A tryptophan sat in the middle of a largely helical patch on tRNA 2-thiouridine synthesizing protein A from Promicromonospora, in the company of hydrophobic side chains, several arginines and an aspartate. This patch was the site for a nanobody whose sequence was varied step by step, each time starting from the best version so far, called the working design. All structures and binding effects described here were computed estimates that only experiments could confirm.

Target sequence: MSDTLVDARGLRCPLPVIRLAAAAKGLPAGTELTVLSTDPAAKHDVPAWCRMRGHEHVATREHHSGSPGEEGRDAGADNTPGDEGWDETADEGWDGWAVTVRLG

Starting nanobody: QLQLVETGGGLVKPGGSLRLSCVVSGFTDGNLVLAWVRQAPGKELEWVSSIFLASGSTYYEDSVKGRFTISTDNAKNTLYLQMSSLKPEDTAVYYCARVDVEDPEEIYWGQGTQVTVSS

In silico complex, binder last:
């Protein structure tokens, strides 16, 4: 039951919903995906897409970093997907939204 | 057969206004992004503005923000771009484009309408 994570941070409307739709293509009903976005339009675009496609909008969570850190420009994550401190919704350095859907 | 037909281009002086129209044949449903894309002479295509029909969310390229307004009249299957405070750098061929969010690599284009901003 792993969720698929769609990273659309830094992208403006309509790219977050386009990225989400591309990731959803071919996945079975019941699959959950979460898109990360720094553009507030995603809070409205993703639920609207769900209504048009028969998917379920499960949740929208706000992400607040609290701290941009030390200007750490993550000059290349050497190690990797999933374990470094910047590739999850809980990671620091950005404000925005994590929007979770379940495919219908 | 999808067709997009732009009108409303022309020659205007700096500071002037134009409204571009694009009639999109076929039905526009909510899973579409409609957009205005321009190409100035010798330049690459630049996405100027778009609207996601399902949500009404809009995008504007920074250089046109506050001067251009995208809108639709869904009853007439028409996309508009109201351009104000035009500058010589807005000179370009303006295309309307239709993108299905589910197939974003399949873009349908109009033939374009010329906008020339010159004293």
């Amino acid at each position: 039951m792993s969720d698929t994570l769609v990273d659309a941070r830094g992208l403006r409307c309509p790219l977050p919903v386009i990225r989400l739709a591309a990731a959803a293509k071919g996945l079975p009903a019941g699959t959950e995906l979460t898109v990360l976005s720094t553009d507030p339009a995603a809070k409205h675009d993703v639920p609207a897409w769900c209504r048009m496609r028969g998917h379920e909008h499960v949740a929208t969570r706000e992400h607040h970093s609290g701290s941009p850190g030390e200007e750490g420009r993550d000059a290349g994550a050497d190690n990797t997907p999933g374990d470094e401190g910047w590739d999850e919704t809980a990671d620091e350095g950005w404000d925005g939204w994590a929007v979770t859907v379940r495919l219908g | 057969q999808l067709q997009l037909v732009e009108t409303g281009g022309g020659l205007v002086k700096p500071g002037g206004s134009l409204r571009l129209s694009c009639v999109v044949s076929g039905f526009t449903d909510g899973n579409l992004v409609l957009a205005w894309v321009r190409q100035a002479p010798g330049k690459e295509l630049e996405w100027v503005s778009s609207i996601f029909l399902a949500s009404g969310s809009t995008y504007y390229e920074d250089s046109v923000k506050g001067r251009f307004t995208i809108s639709t009249d869904n009853a007439k299957n028409t996309l508009y771009l109201q351009m104000s405070s035009l500058k010589p750098e807005d000179t370009a061929v303006y295309y309307c484009a239709r993108v299905d969010v589910e197939d974003p690599e399949e873009i349908y284009w109009g033939q374009g309408t010329q906008v020339t901003v010159s004293s």

Residues were numbered sequentially along each chain, without an antibody numbering scheme.

## Step 1: CDR2 and CDR3

With S57T, Y59D and E102A engineered into the nanobody, the target was predicted to find it a far looser partner. Binder S57 had hydrogen-bonded to target D45, and Y59 to target R12. Binder E102 had formed a hydrogen bond to target W49 and a salt bridge to R53. The variant had no reliable pose, but alanine could make neither of the glutamate's bonds, a plausible part of the loss.

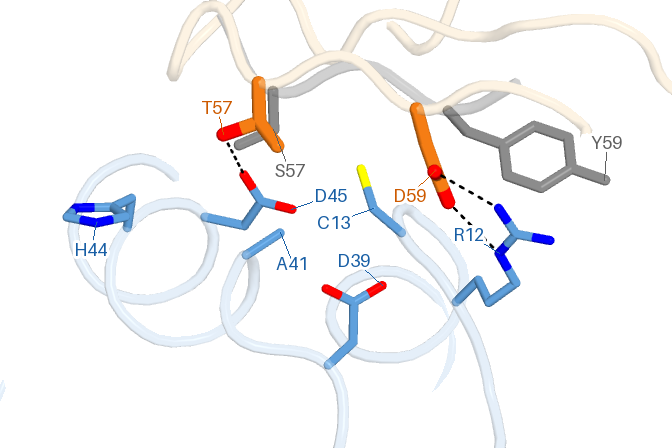
S57T and Y59D near target R12 and D45, with old side chains in gray, new ones in orange and target residues in blue. In every panel, a dashed line is a polar contact in that particular model; only those that persist from model to model count as bonds in the text.

## Step 2: CDR1 and CDR2

As far as predicted binding went, N31E, F52Q and T58V were highly detrimental. Binder F52 had rested against target V17 and D45, while N31 and T58 only grazed the target. Trading an aromatic ring for a polar amide may have cost packing, although the new arrangement was uncertain.

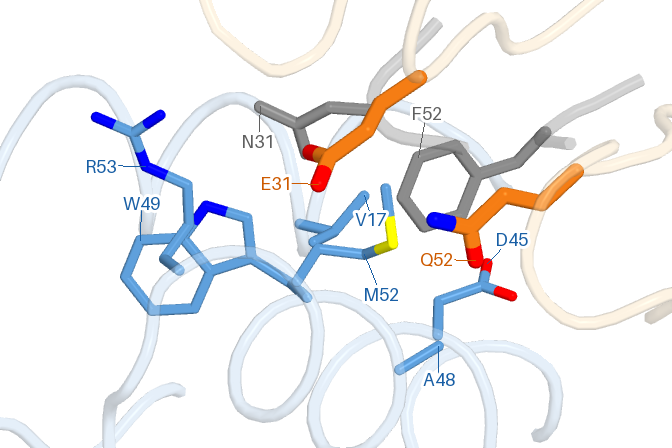
N31E and F52Q with target V17, D45, W49 and M52.

## Step 3: CDR3

Modelled engagement of the target by the D103Y, P104Y variant waned. Binder D103 had lacked a steady partner, and P104 had leaned on target I18. The pair removed a charge and a backbone restraint together, and without a trustworthy pose the cause remained open.

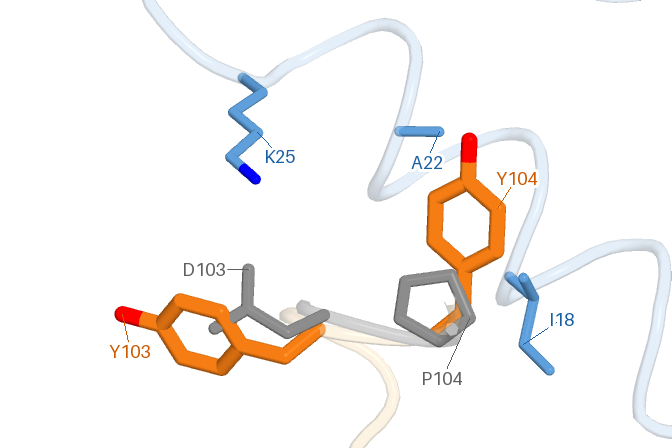
P104Y and D103Y with target I18, A22 and K25.

## Step 4: CDR2 and CDR3

Against the working design, A54F with D103E was predicted to bind far more weakly. Binder A54 had met target A48, one small side chain against another. A phenyl ring may have been too large there, but the variant could not be placed with confidence, and D103E was not tested alone.

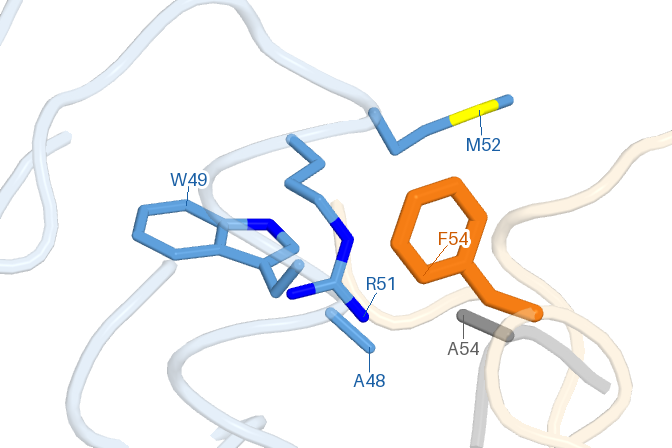
A54F with target A48, W49, R51 and M52.

## Step 5: CDR1 and CDR2

Once N31M, F52A and S55I were built in, the target was expected to find the nanobody a much looser partner. Binder S55 had touched target H44 and hydrogen-bonded to D45. Isoleucine had no hydroxyl for that bond, and alanine lacked the ring that had covered target V17. Either loss might explain why no convincing complex emerged.

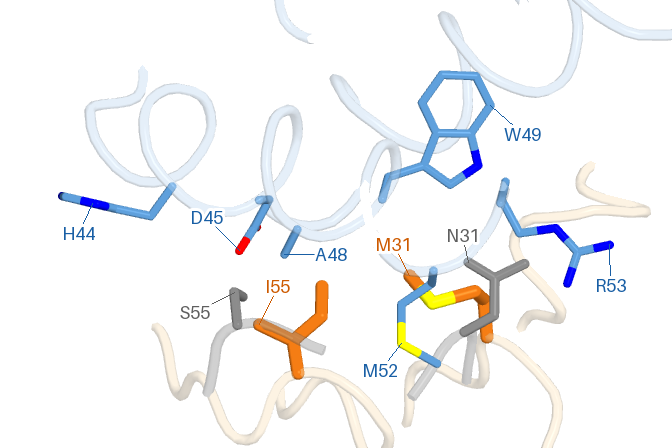
S55I and N31M with target H44, D45, W49 and M52.

## Step 6: CDR1 and CDR3

For computed binding, G30E, N31D and E102D were detrimental. Aspartate kept the charge of binder E102 but shortened its reach, perhaps too much to join target W49 and R53. The other mutations put acids where CDR1 had brushed the hydrophobic target M52. The resulting contacts could not be established.

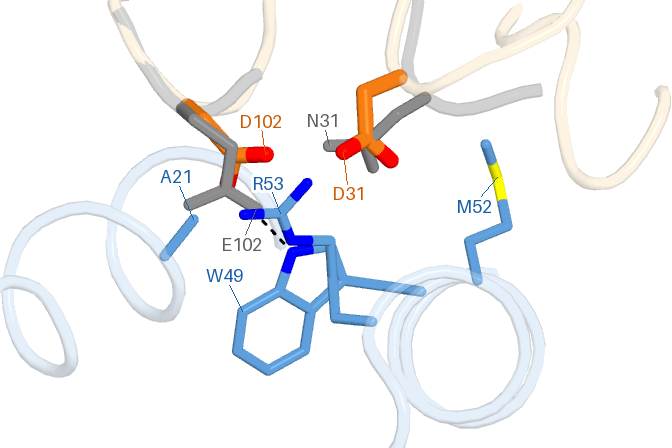
E102D and N31D with target W49, M52 and R53.

## Step 7: CDR2 and CDR3

Predicted engagement by the S55D, E102M variant fell sharply. Binder S55, a hydrogen-bond partner of target D45, became an acid likely to repel it. Methionine at binder position 102 offered length but no charge for target R53. Both explanations were inferences, since the pose was unresolved.

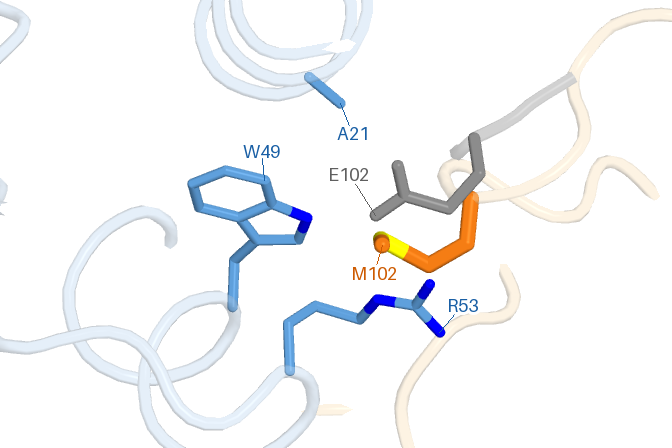
E102M, laid onto the earlier design's pose, with target A21, W49 and R53.

## Step 8: CDR1 and CDR2

Compared with the working design, the N31D, V33Y, Y59D variant was modelled as weaker. Binder V33 had fitted against target P14, where tyrosine may have been too bulky. An aspartate near target R12 might seem attractive, but it replaced binder Y59, which had supplied both packing and a hydrogen bond. No dependable pose showed a salt bridge forming instead.

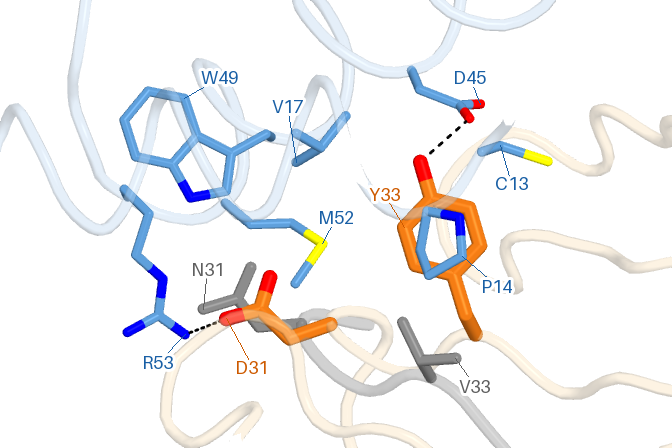
V33Y and N31D with target P14, V17, W49 and M52.

## Step 9: CDR1

With T28I and L32I introduced, the target was predicted to find the nanobody a tighter partner. Neither binder position made steady target contact before or after, and a salt bridge from framework D62 to target R12 disappeared, so the contacts did not explain the gain. The isoleucines may have influenced the shape of the loop. Both entered the working design.

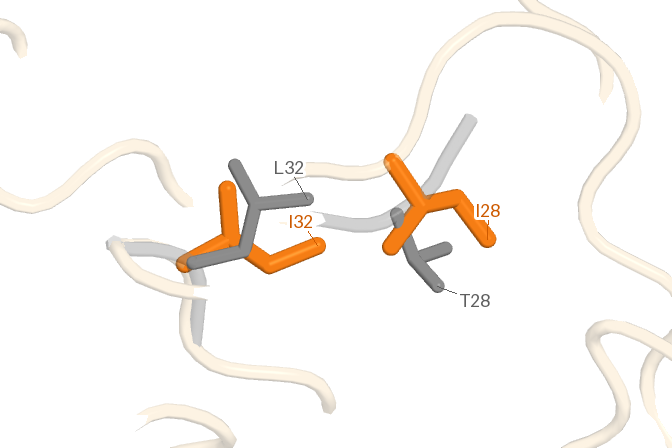
T28I and L32I, with no target residue close enough to be drawn.

## Step 10: CDR1 and CDR2

In terms of expected binding, G30E with F52W was strongly detrimental. Tryptophan kept binder position 52 aromatic but may have outgrown the space beside target V17 and D45. Glutamate also replaced a flexible glycine at the edge of target M52. With no credible pose, the two effects could not be separated.

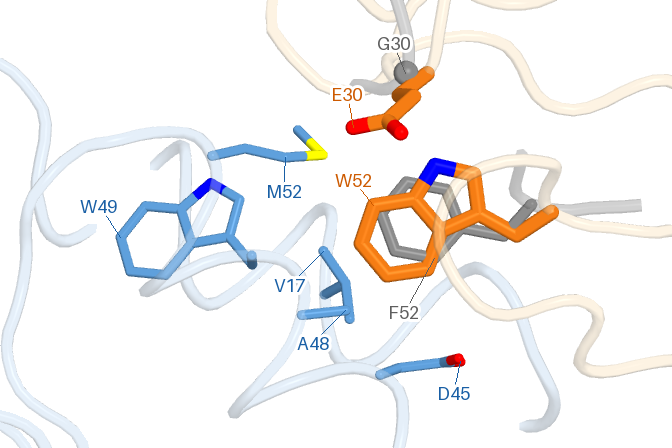
F52W and G30E with target V17, D45, W49 and M52.

## Step 11: All three loops

Computed engagement by the D29S, F52Y, P104Y variant intensified. Binder Y52 preserved the ring's contacts with target V17 and D45, while Y104 kept target I18 and also reached A22. Binder S29 gave up the aspartate's faint touch on target M52. Elsewhere, binder A54 gained contact with target M52, and V101 lost target V17. The broader packing of Y104 may have helped, but no mutation was isolated. All three were carried forward.

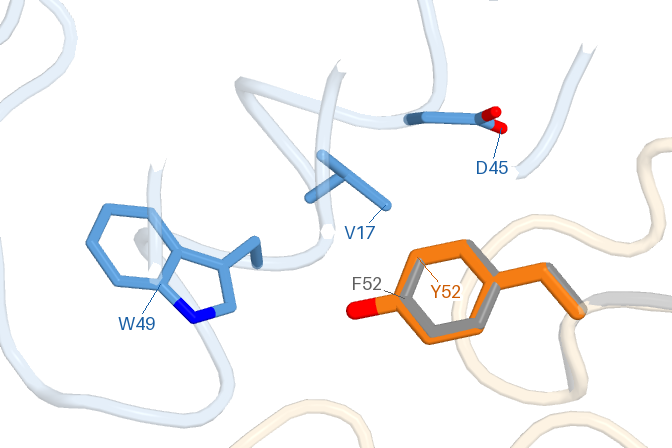
F52Y with target V17, D45 and W49.

## Step 12: CDR1 and CDR2

Set against the working design, V33I, S50V and S55N gave far weaker predicted binding. Each enlarged a binder side chain: V33 against target P14, S50 at the fringe of target C13 and P14, and S55 at its hydrogen bond to target D45. This surface may have had little spare room, though the variant's placement was uncertain.

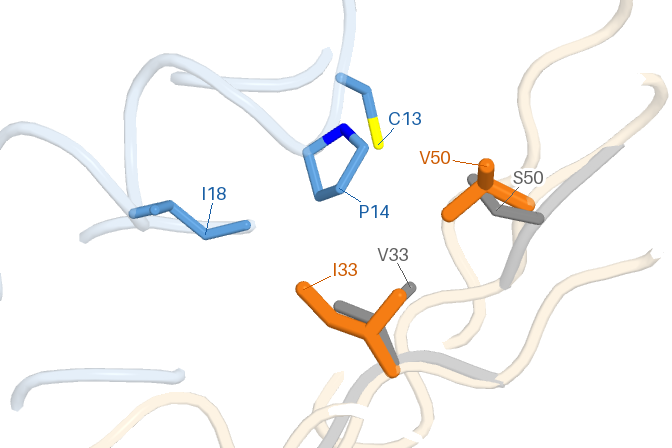
S50V and V33I, laid onto the earlier design's pose, with target C13, P14 and I18.

## Step 13: CDR1

With S29D and N31L installed, the target was expected to find the nanobody a looser partner. Binder N31 had by now settled against target M52, and leucine touched both M52 and R53. The restored D29 had no steady partner. Binder S55 regained target H44, while A54 lost target M52. These exchanges did not clearly explain the decline.

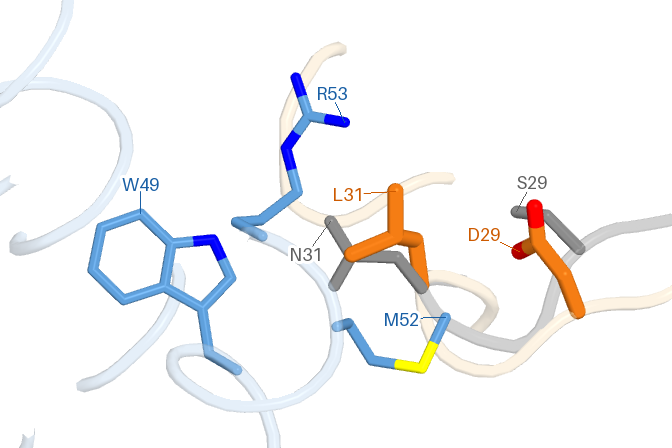
N31L and S29D with target W49, M52 and R53.

## Step 14: CDR2 and CDR3

As far as modelled binding went, Y52H with E102M was severely detrimental. Histidine offered target V17 a smaller, more polar ring, and methionine again removed the carboxylate that had linked target W49 and R53. No reliable complex was obtained, and either change could have contributed.

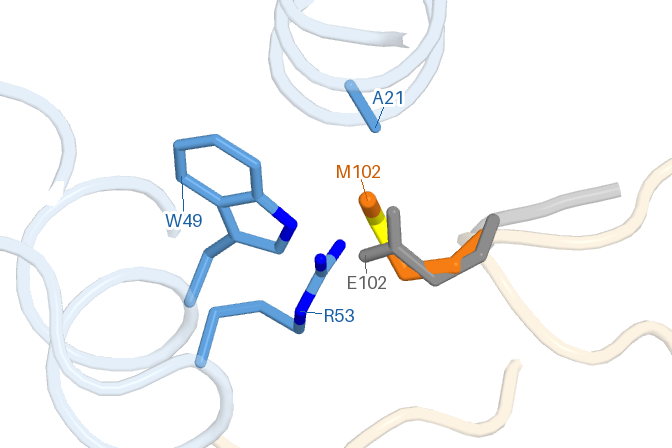
E102M, overlaid on the earlier design's pose, with target A21, W49 and R53.

## Step 15: CDR1 and CDR3

Predicted engagement by the G30Y, V101D, E102A variant dropped steeply. Binder V101 had lain against target I18, a hydrophobic neighbour poorly suited to aspartate. Alanine removed the charge that paired with target R53, and tyrosine added bulk near target M52. The pose was too uncertain to apportion the loss.

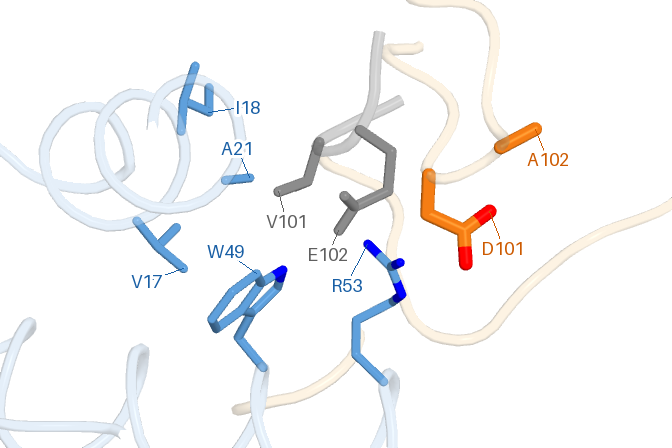
E102A and V101D, laid onto the earlier design's pose, with target V17, I18, W49 and R53.

## Step 16: CDR1 and CDR2

Relative to the working design, V33M with S57K was computed to bind far more weakly. Lysine could in principle pair with target D45, but it was much longer than the binder serine already bonded there. Methionine likewise may have crowded target P14. Neither new side chain could be located with confidence.

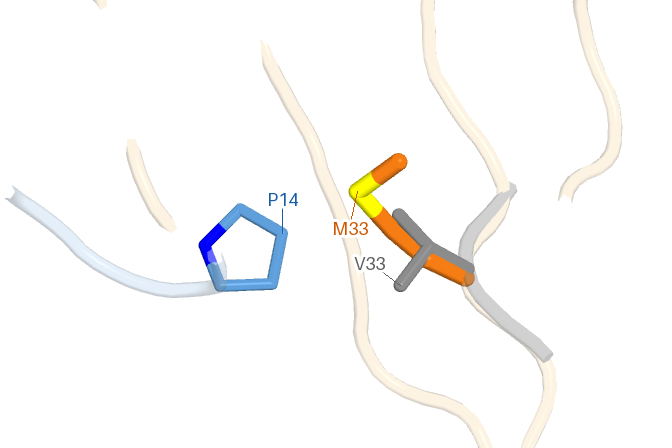
V33M, laid onto the earlier design's pose, with target P14.

## Step 17: CDR2 and CDR3

Given Y59A, V101Y and D103E, the nanobody was predicted to be a far looser partner for the target. Alanine removed the binder ring lying against target R12, while tyrosine replaced a compact valine beside target I18. Binder D103 had only skimmed target K25. Lost packing and crowding were plausible causes, with no firm pose to confirm them.

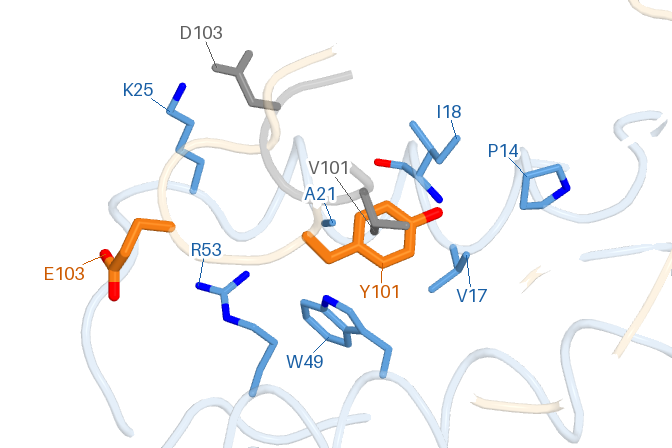
V101Y and D103E with target V17, I18, K25 and W49.

## Step 18: All three loops

For predicted binding, N31L, Y52F and Y104P were beneficial. Binder L31 extended the contact with target M52 to R53, plausibly suiting the nonpolar parts of both side chains. Binder F52 kept target V17 and D45, and P104 kept target I18 but gave up A22. Binder S55 regained target H44, and A54 lost target M52.

All three mutations entered the working design. N31L had also been part of the decline in step 13, a reminder that the outcome of a group need not reveal the effect of each member.

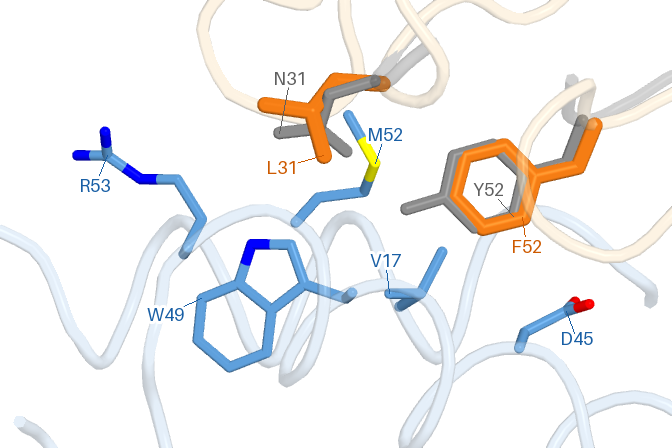
Y52F and N31L with target V17, D45, M52 and R53.

## Step 19: CDR1 and CDR3

Modelled engagement by the G30E, P104Y variant waned greatly. Yet binder E30 now pressed against target M52, L31 reached target W49, and A54 gained a backbone hydrogen bond to target R51. Binder Y104 touched target I18, as proline had. These contacts did not explain the loss, though the loop may have depended on the backbone freedom of glycine.

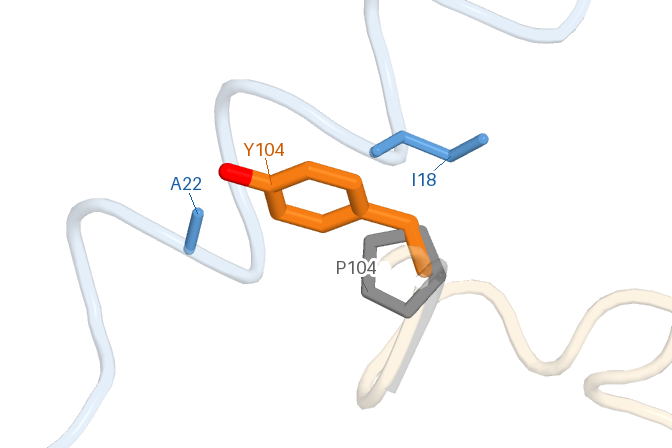
P104Y with target I18 and A22.

## The resulting design

The best design came from step 18 and was predicted to bind far better than the start, with a confidently modelled interface. Its net mutations, T28I, D29S, N31L and L32I, all lay in CDR1.

Final nanobody: QLQLVETGGGLVKPGGSLRLSCVVSGFISGLIVLAWVRQAPGKELEWVSSIFLASGSTYYEDSVKGRFTISTDNAKNTLYLQMSSLKPEDTAVYYCARVDVEDPEEIYWGQGTQVTVSS

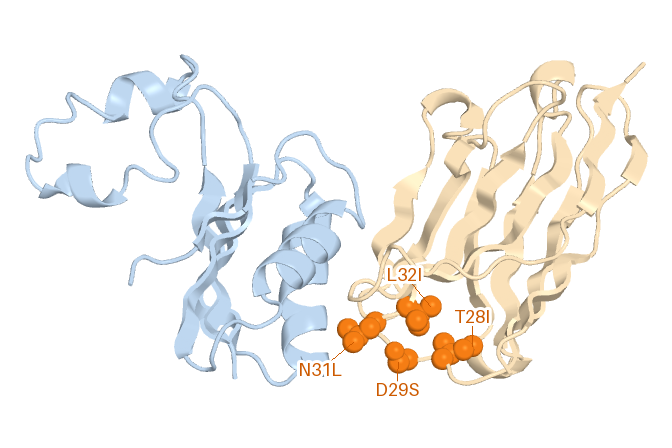
The whole final complex, with the target in pale blue, the binder in pale orange and side chains that differ from the start as orange spheres.

The predictions favored a binder with glutamate at position 102, bonded to target W49 and R53, and small serines at 55 and 57, bonded to target D45. Around these polar contacts, they favored phenylalanine or tyrosine at binder position 52 against target V17 and D45, tyrosine at 59 against target R12, and compact valines at 33 and 101 against target P14, V17 and I18. Leucine at binder position 31 met target M52 and R53, and proline at 104 met target I18, although outcomes at both positions varied with the accompanying mutations.

The predictions disfavored combinations that shortened or neutralized binder E102, enlarged the small residues facing target P14, D45 and A48, removed the ring at 52 or 59, or replaced G30. Because mutations always came in groups, these preferences remained inferences. Overall, the computed gains came with keeping the CDR2 and CDR3 side chains and adjusting CDR1, including positions with no steady contact with the target.